The target was TusE, a bacterial sulfurtransferase from the sulfur relay that modifies transfer RNA. Its site was a patch of helix and loop where exposed hydrophobic side chains lay among charged ones. Every structure and binding effect described here came from computation rather than experiment.

Target sequence: MTDAVPSAKKKLHPVVRTFGGRDVLFDNEGFFNDYEDWDEDIAGVLACESGIATLTDAHWRVIRFLREFYLGHGRAPLNKQLKKGTGMTLVELERLFPDGIKNGARRIAGLPNPKSCT

Starting binder, a 93-residue minibinder: DLLEALRRAGRSPEFIDVVERLLRAGSRREQRRIFYAGLQRSARRRGFRPYTRRELRRQWRRLRRFDDREDQLDYLRELIENIRREDGYYYYQ

Predicted structure:
């Protein structure tokens, strides 16, 4: 079908960002280092940077499902599980998040970088 | 074996034809051309306006974000069988 060629090019490294006087650790791809450092205000900032001016109820359904699933399972859901849990197709999910599911929704929801979990 | 599984699952002949052509393609460039033609053919059959080049490139980029074949097939099927073109001018119904 298509060729997915993984690239193990650059090493991830920490970046500190400040939100309202609070320092939060990210990696250089913009993913949270610690799931518990996330809050909805930071999510809004990340979403705006990703081209989402306002997080709608549909966005929040996806974000909340991702966070709840991660809290309960210690890992991100598979796309099949995400579809079932949100009631959305992959086409709808990709439309909602301009940077896609992994680099958009997962990042905005504060889940760890997929590259750091290999 | 994949094509037979899709037939048993009741997928449309149009979708199965696109998948067969994609499997036979010898390059990513050829796969892209097959994909574009498949989307345009589906739009014509359904009475929708043709996709613009920008819309086709966007859908190709989105398809390529999936690294799992099952997800790619699921995405493609939705575009061919179930959803109106959602980029630009139409909503999913």
């Amino acid at each position: 079908m298509t060729d997915a060629v993984p690239s193990a090019k650059k090493k991830l490294h920490p970046v500190v960002r400040t939100f309202g006087g609070r320092d939060v650790l990210f990696d250089n791809e913009g993913f949270f280092n610690d799931y518990e450092d996330w809050d909805e205000d930071i999510a809004g900032v990340l979403a705006c940077e990703s081209g989402i001016a306002t997080l709608t109820d549909a966005h929040w359904r996806v974000i909340r499902f991702l966070r709840e699933f991660y809290l309960g399972h210690g890992r991100a859901p598979l796309n099949k599980q995400l579809k079932k849990g949100t009631g959305m197709t992959l086409v709808e999910l990709e439309r909602l998040f301009p940077d896609g599911i992994k680099n958009g929704a997962r990042r905005i929801a504060g889940l760890p970088n997929p590259k750091s979990c290999t | 074996d994949l094509l037979e599984a899709l037939r048993r699952a009741g997928r449309s002949p149009e979708f199965i034809d696109v998948v067969e052509r994609l499997l036979r393609a010898g390059s990513r460039r050829e796969q892209r051309r097959i994909f574009y033609a498949g989307l345009q053919r589906s739009a014509r059959r359904r009475g929708f306006r043709p996709y613009t080049r920008r819309e086709l490139r966007r859908q190709w980029r989105r398809l390529r974000r999936f690294d799992d074949r099952e997800d790619q097939l699921d995405y493609l099927r939705e575009l061919i069988e179930n959803i109106r073109r959602e980029d630009g001018y139409y909503y999913y119904q």

The binder met the site mainly through its fourth and fifth helices and the loop between them, which lay across the target's Leu90, Val91 and Glu94. Each step mutated the incumbent, the best design up to that point.

The first step mutated Gln31 to Glu and Asp74 to Asn, and predicted binding was far weaker than the starting design's. No reliable complex emerged. Gln31, in the third helix, had only grazed the target's N-terminus, whereas Asp74, in the fifth, had formed a salt bridge with the target's Lys83 and touched Leu90. Asparagine keeps aspartate's shape without its charge, a plausible cause, though neither mutation was tested alone.

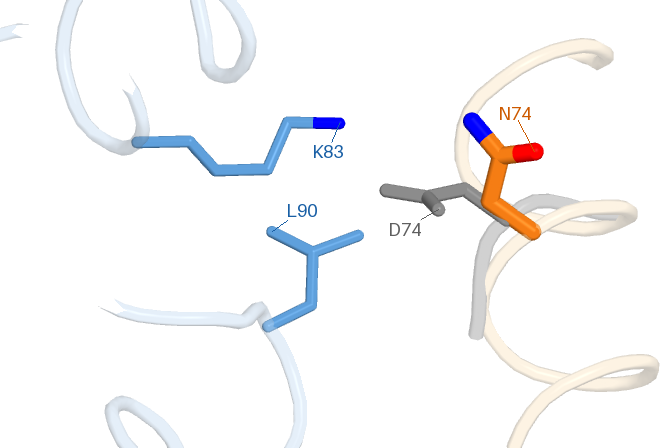
Asp74 to Asn near the target's Lys83 and Leu90, with the old side chain gray, the new one orange and target residues blue. Each close-up shows one of several predicted models, with close polar atoms joined by dashes; only those that persist from model to model count as bonds in the text.

After Tyr75 to Val and Glu78 to Leu, the binder was expected to bind far more loosely. Its placement became uncertain. Tyr75 had covered the target's Leu90, Val91 and Glu94, and Glu78, a turn along the fifth helix, had rested against Thr89 and Val91. Valine probably could not span what the ring had, although the leucine may also have contributed.

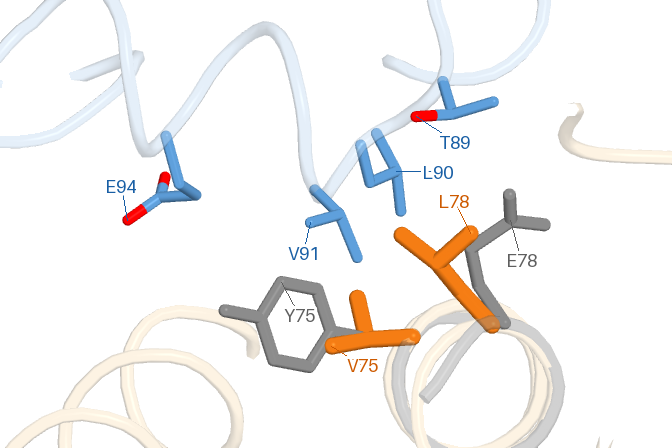
Tyr75 to Val and Glu78 to Leu, overlaid on the earlier pose beside the target's Thr89, Leu90, Val91 and Glu94.

The Arg65 to Lys variant was predicted to associate far less readily than the incumbent. It found no convincing pose. From the fourth helix, Arg65 had paired with the target's Glu94, hydrogen-bonded to the Pro98 backbone and lain along Asp99 and Gly100. Lysine kept the charge, so what it lacked was probably arginine's reach and its broad guanidinium group, which can serve several partners at once.

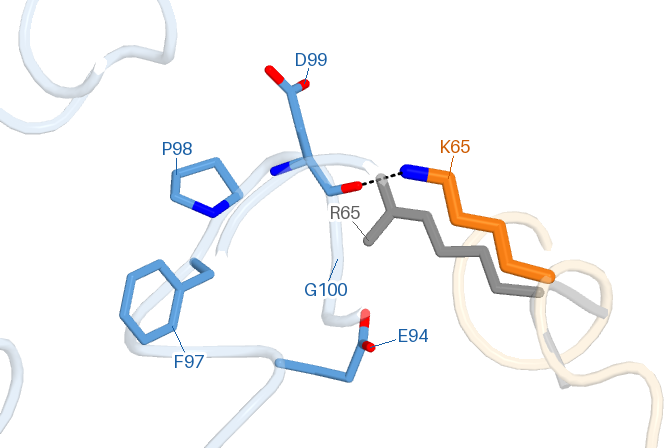
Arg65 to Lys near the target's Glu94 and the loop from Phe97 to Gly100.

With Glu78 to Trp, computed binding was far weaker. No dependable pose remained. The bulky indole may not have fitted the space beside the target's Thr89 and Val91, even though a hydrophobic neighbor might seem to invite it.

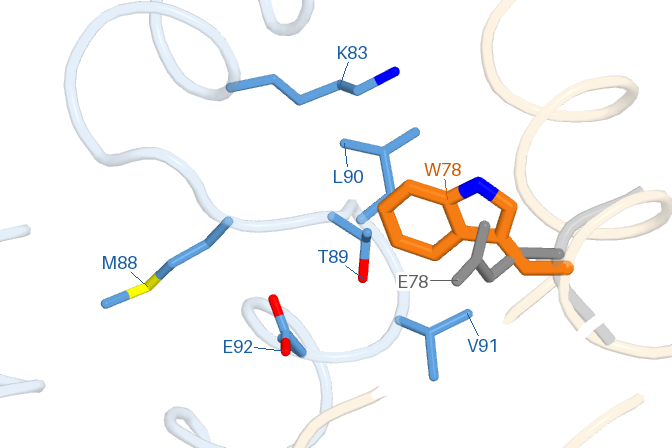
Glu78 to Trp, overlaid on the earlier pose near the target's Lys83, Thr89 and Val91.

Following Arg62 to Tyr and Asp71 to Pro, the binder was predicted to hold on far more loosely. The complex could not be modelled with confidence. Arg62, in the fourth helix, had leaned on the target's Glu94, while Asp71, early in the fifth, had hydrogen-bonded to Asn79 and touched Leu90. Proline cannot make that side-chain bond and can distort a helix, but either mutation could have been responsible.

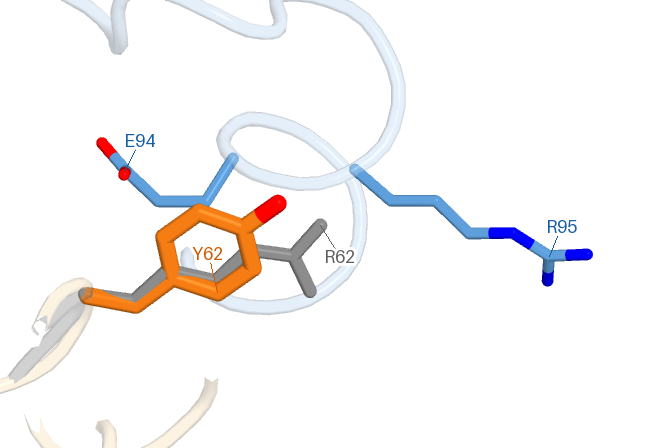
Arg62 to Tyr, overlaid on the earlier pose beside the target's Glu94 and Arg95.

The variant with Glu78 to Lys and Tyr92 to Phe was expected to associate far less readily. Its pose was unresolved. Tyr92, in the binder's tail, had made no lasting contact, so suspicion fell on Lys78, which would bring positive charge toward the target's Lys83.

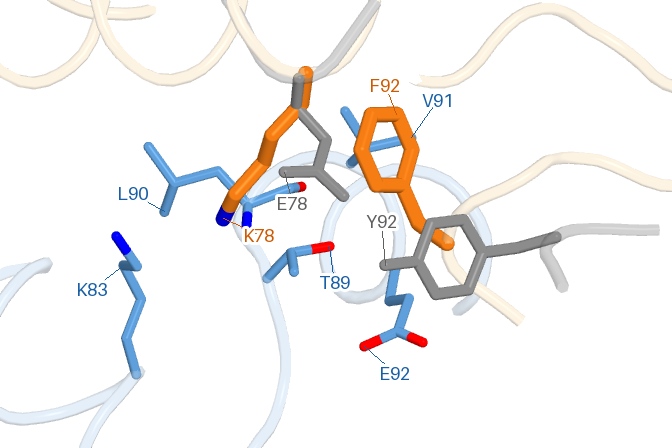
Glu78 to Lys and Tyr92 to Phe, overlaid on the earlier pose with the target's Lys83 and Thr89 through Glu92.

For Arg21 to Glu with Glu78 to Gly, predicted binding was stronger, and this variant became the incumbent. Position 21, in the second helix, had no steady target contact before or after. Gly78 gave up the target's Thr89 and only brushed Val91. The pose shifted, and the binder's Leu22 and Gln72 left the target's Met1. Removing a side chain may have let the binder settle differently, but the contacts alone did not explain the gain.

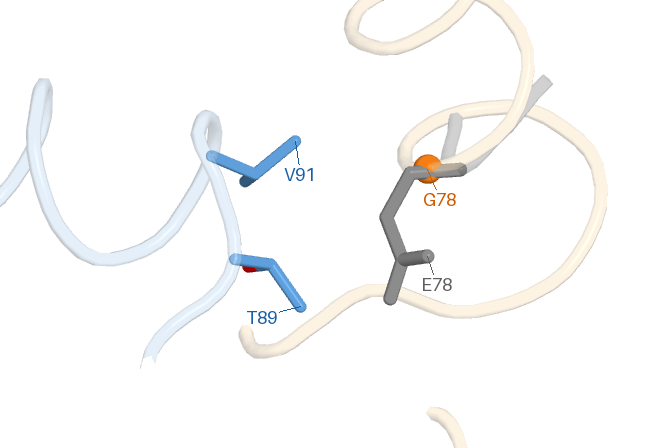
Glu78 to Gly beside the target's Thr89 and Val91.

After Gly78 to Glu, the binder was predicted to bind more loosely. The restored glutamate again met the target's Thr89 and Val91, so more contact was not automatically better. Because Glu21 was still present, this comparison showed that glycine itself was favored in this setting, and Gly78 stayed.

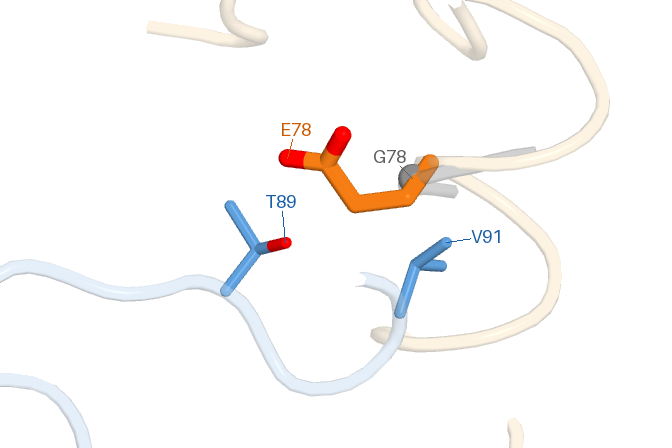
Gly78 to Glu beside the target's Thr89 and Val91.

The variant carrying Asp71 to Leu and Glu86 to Asp was predicted to associate far less readily. No trustworthy complex was obtained. Glu86, in the tail, had not engaged the target steadily. The likelier cause was Leu71, which could not replace aspartate's hydrogen bond to the target's Asn79.

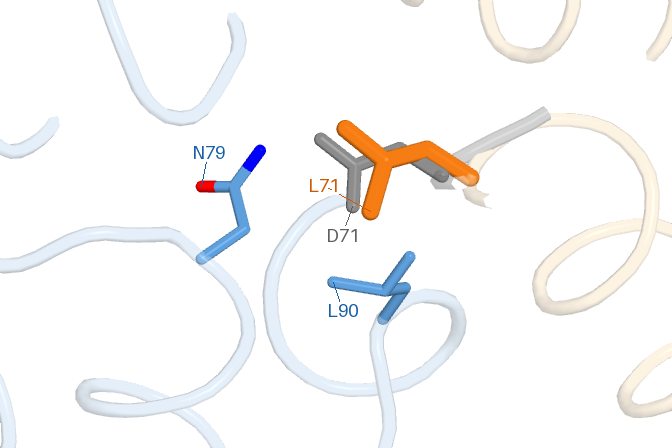
Asp71 to Leu near the target's Asn79 and Leu90.

With Arg65 to Tyr and Phe66 to Asn, modelled binding was far weaker. The binder had no clear position. Phe66, in the connecting loop, had nestled against the target's Leu90, Glu94 and Ile101, a largely hydrophobic setting ill suited to a small amide. Tyr65 also could not form arginine's salt bridge, so both changes were suspect.

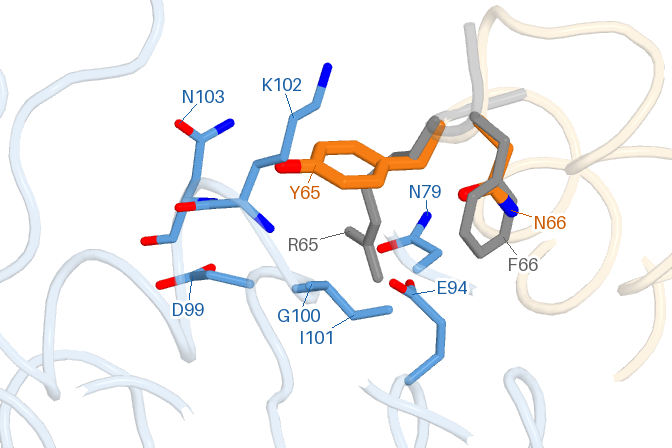
Arg65 to Tyr and Phe66 to Asn, overlaid on the earlier pose near the target's Asn79, Glu94 and Ile101.

After Arg65 to His and Asp71 to Thr, the binder was expected to bind far more loosely. Its docking was uncertain. Histidine, short and mostly neutral, was a poor substitute opposite the target's Glu94, and threonine may not have reached Asn79. Their effects could not be separated.

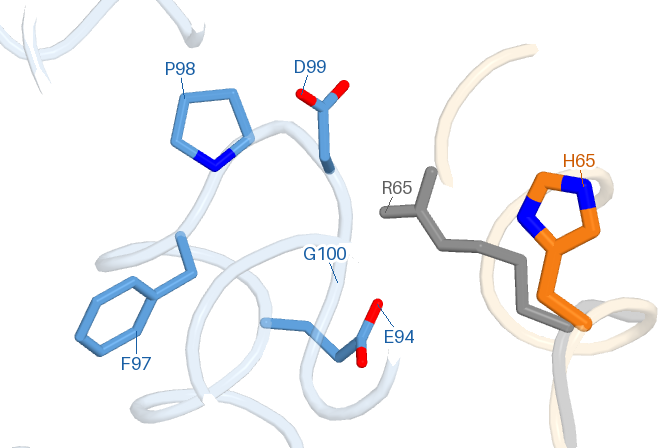
Arg65 to His, overlaid on the earlier pose by the target's Glu94 and Phe97 through Gly100.

The variant with Gly78 to Glu and Asn82 to Phe was predicted to associate more readily, and it became the incumbent. At position 82, just past the fifth helix, asparagine had made no steady contact, but phenylalanine lay against the target's Thr89. The pose shifted, and Asp71 lost touch with Leu90. Glu78 now formed a salt bridge with Lys83, hydrogen-bonded to the backbone of Leu90 and Val91, and fitted against both residues and Thr89. Since restoring Glu78 alone had been unfavorable, Phe82 made the difference, perhaps by promoting a pose in which the carboxylate found partners.

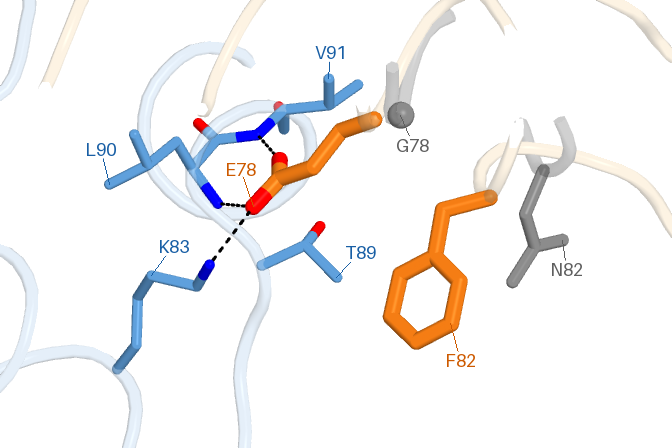
Gly78 to Glu and Asn82 to Phe with the target's Lys83, Thr89, Leu90 and Val91.

For Tyr91 to Phe, computed binding was stronger, and the mutation was carried forward. The tyrosine, in the binder's tail, had had no stable contact, whereas phenylalanine settled against the target's Val91. Without a hydroxyl to keep solvated, the ring probably suited that hydrophobic surface better.

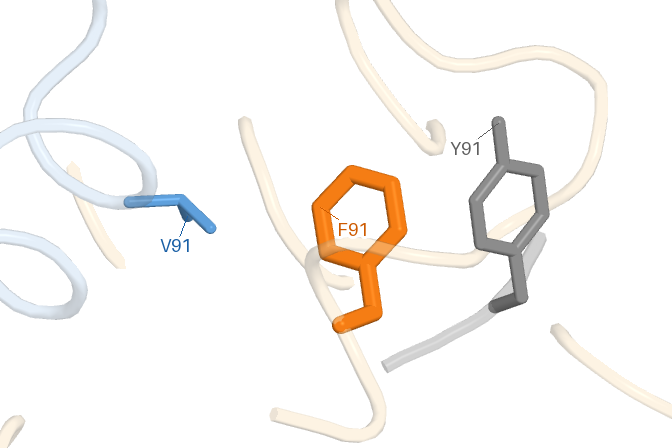
Tyr91 to Phe beside the target's Val91, with the old binder overlaid on the new pose.

After Asp67 to Asn, the binder was predicted to bind far more loosely. No credible pose was found. Asp67, in the connecting loop, had formed a salt bridge with the target's Lys102. This lone swap kept size and polarity, which pointed to the negative charge as the essential feature.

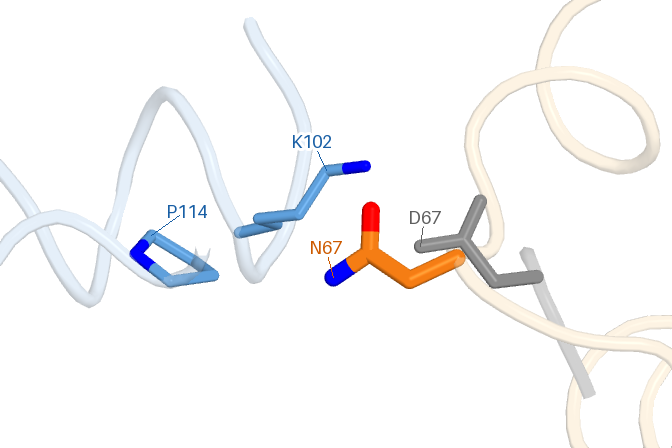
Asp67 to Asn, overlaid on the earlier pose with the target's Lys102 and Pro114.

The variant with Arg65 to Lys and Asp74 to Tyr was expected to associate far less readily. It could not be placed reliably. Lys65 had already been costly alone in the starting design, and Tyr74 additionally removed the charge that had paired with the target's Lys83.

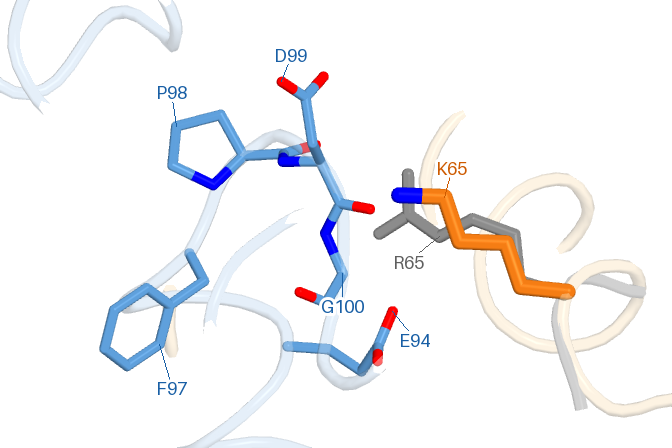
Arg65 to Lys, overlaid on the earlier pose by the target's Glu94 and Phe97 through Gly100.

With Arg62 to His and Arg65 to Lys, predicted binding was far weaker. His62 stayed against the target's Glu94 and added a hydrogen bond to it. Lys65 kept the salt bridge to Glu94 but lost the Pro98 backbone bond and the Asp99 contact, while the binder's Asp74 slipped off Leu90. This fitted the idea that position 65 needed more than charge, although His62 may have shared the blame.

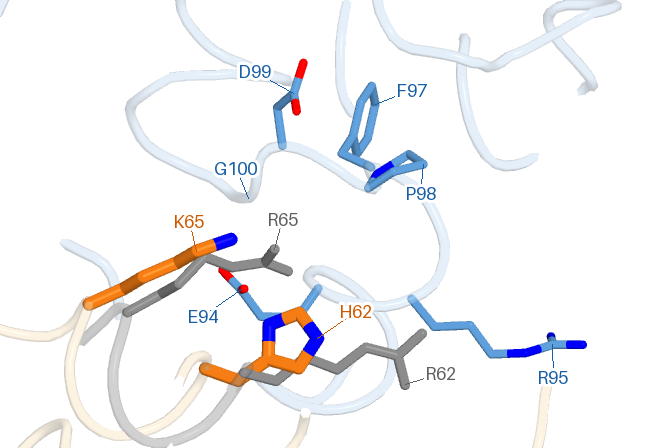
Arg62 to His and Arg65 to Lys near the target's Glu94, Arg95, Pro98 and Asp99.

After Arg62 to Met, the binder was expected to bind far more loosely. Methionine still touched the target's Glu94, but Asp74 again lost Leu90. These small contact changes hardly explained so large a drop. Arginine's positive charge may have helped near Glu94 even without a salt bridge.

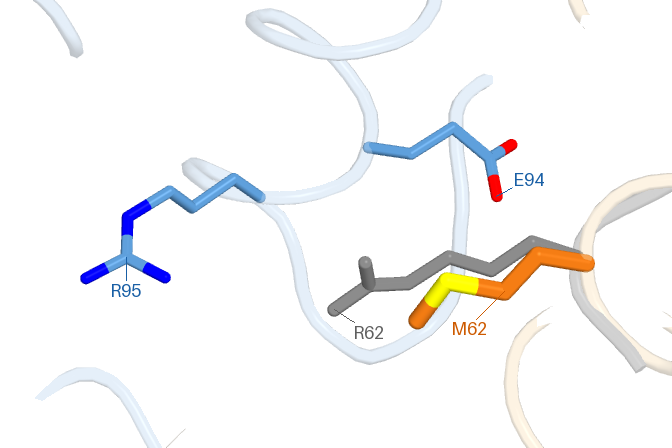
Arg62 to Met beside the target's Glu94 and Arg95.

The best design overall carried Arg21 to Glu, Asn82 to Phe and Tyr91 to Phe, with Glu78 restored. It had a confidently modelled interface and was predicted to bind far more strongly than the start. Its tail lay along the target, with Arg84 bonding to Glu92 and the Gly87 backbone, Tyr90 touching Glu92 and Arg95, and Gln93 meeting Arg95. Phe82 no longer showed a steady contact, and the binder's Arg77 sat close to the like-charged Lys83 of the target.

Final sequence: DLLEALRRAGRSPEFIDVVEELLRAGSRREQRRIFYAGLQRSARRRGFRPYTRRELRRQWRRLRRFDDREDQLDYLRELIEFIRREDGYYFYQ

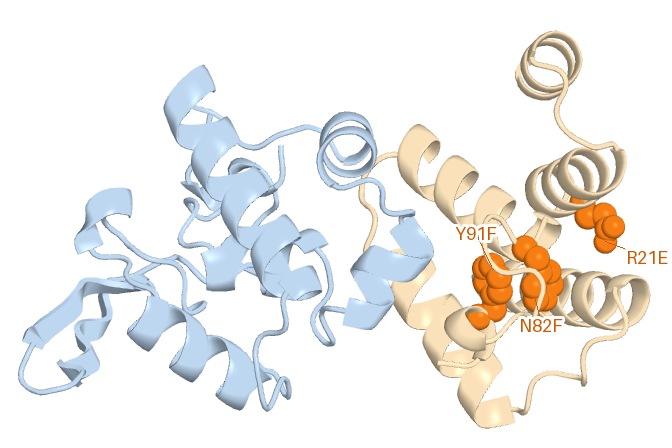
The final complex, with the target pale blue, the binder pale orange and side chains that differ from the start as orange spheres.

The predictions favored a binder that covered the target's Leu90, Val91 and Ile101 with large hydrophobic side chains, here Phe66, Tyr75, Leu79 and Phe91, and matched the surrounding charges. The clearest preferences were for arginine at binder positions 62 and 65, facing Glu94, and for Asp67, facing Lys102. Asp71 opposite Asn79 and Asp74 opposite Lys83 also looked worth keeping, though they, like Phe66 and Tyr75, were only mutated in pairs. Position 78 depended on context, favoring glycine over glutamate with Asn82 but doing better still as glutamate with Phe82. The changes to avoid were bulk at position 78, neutralized interface acids, and seemingly conservative swaps such as lysine for Arg65.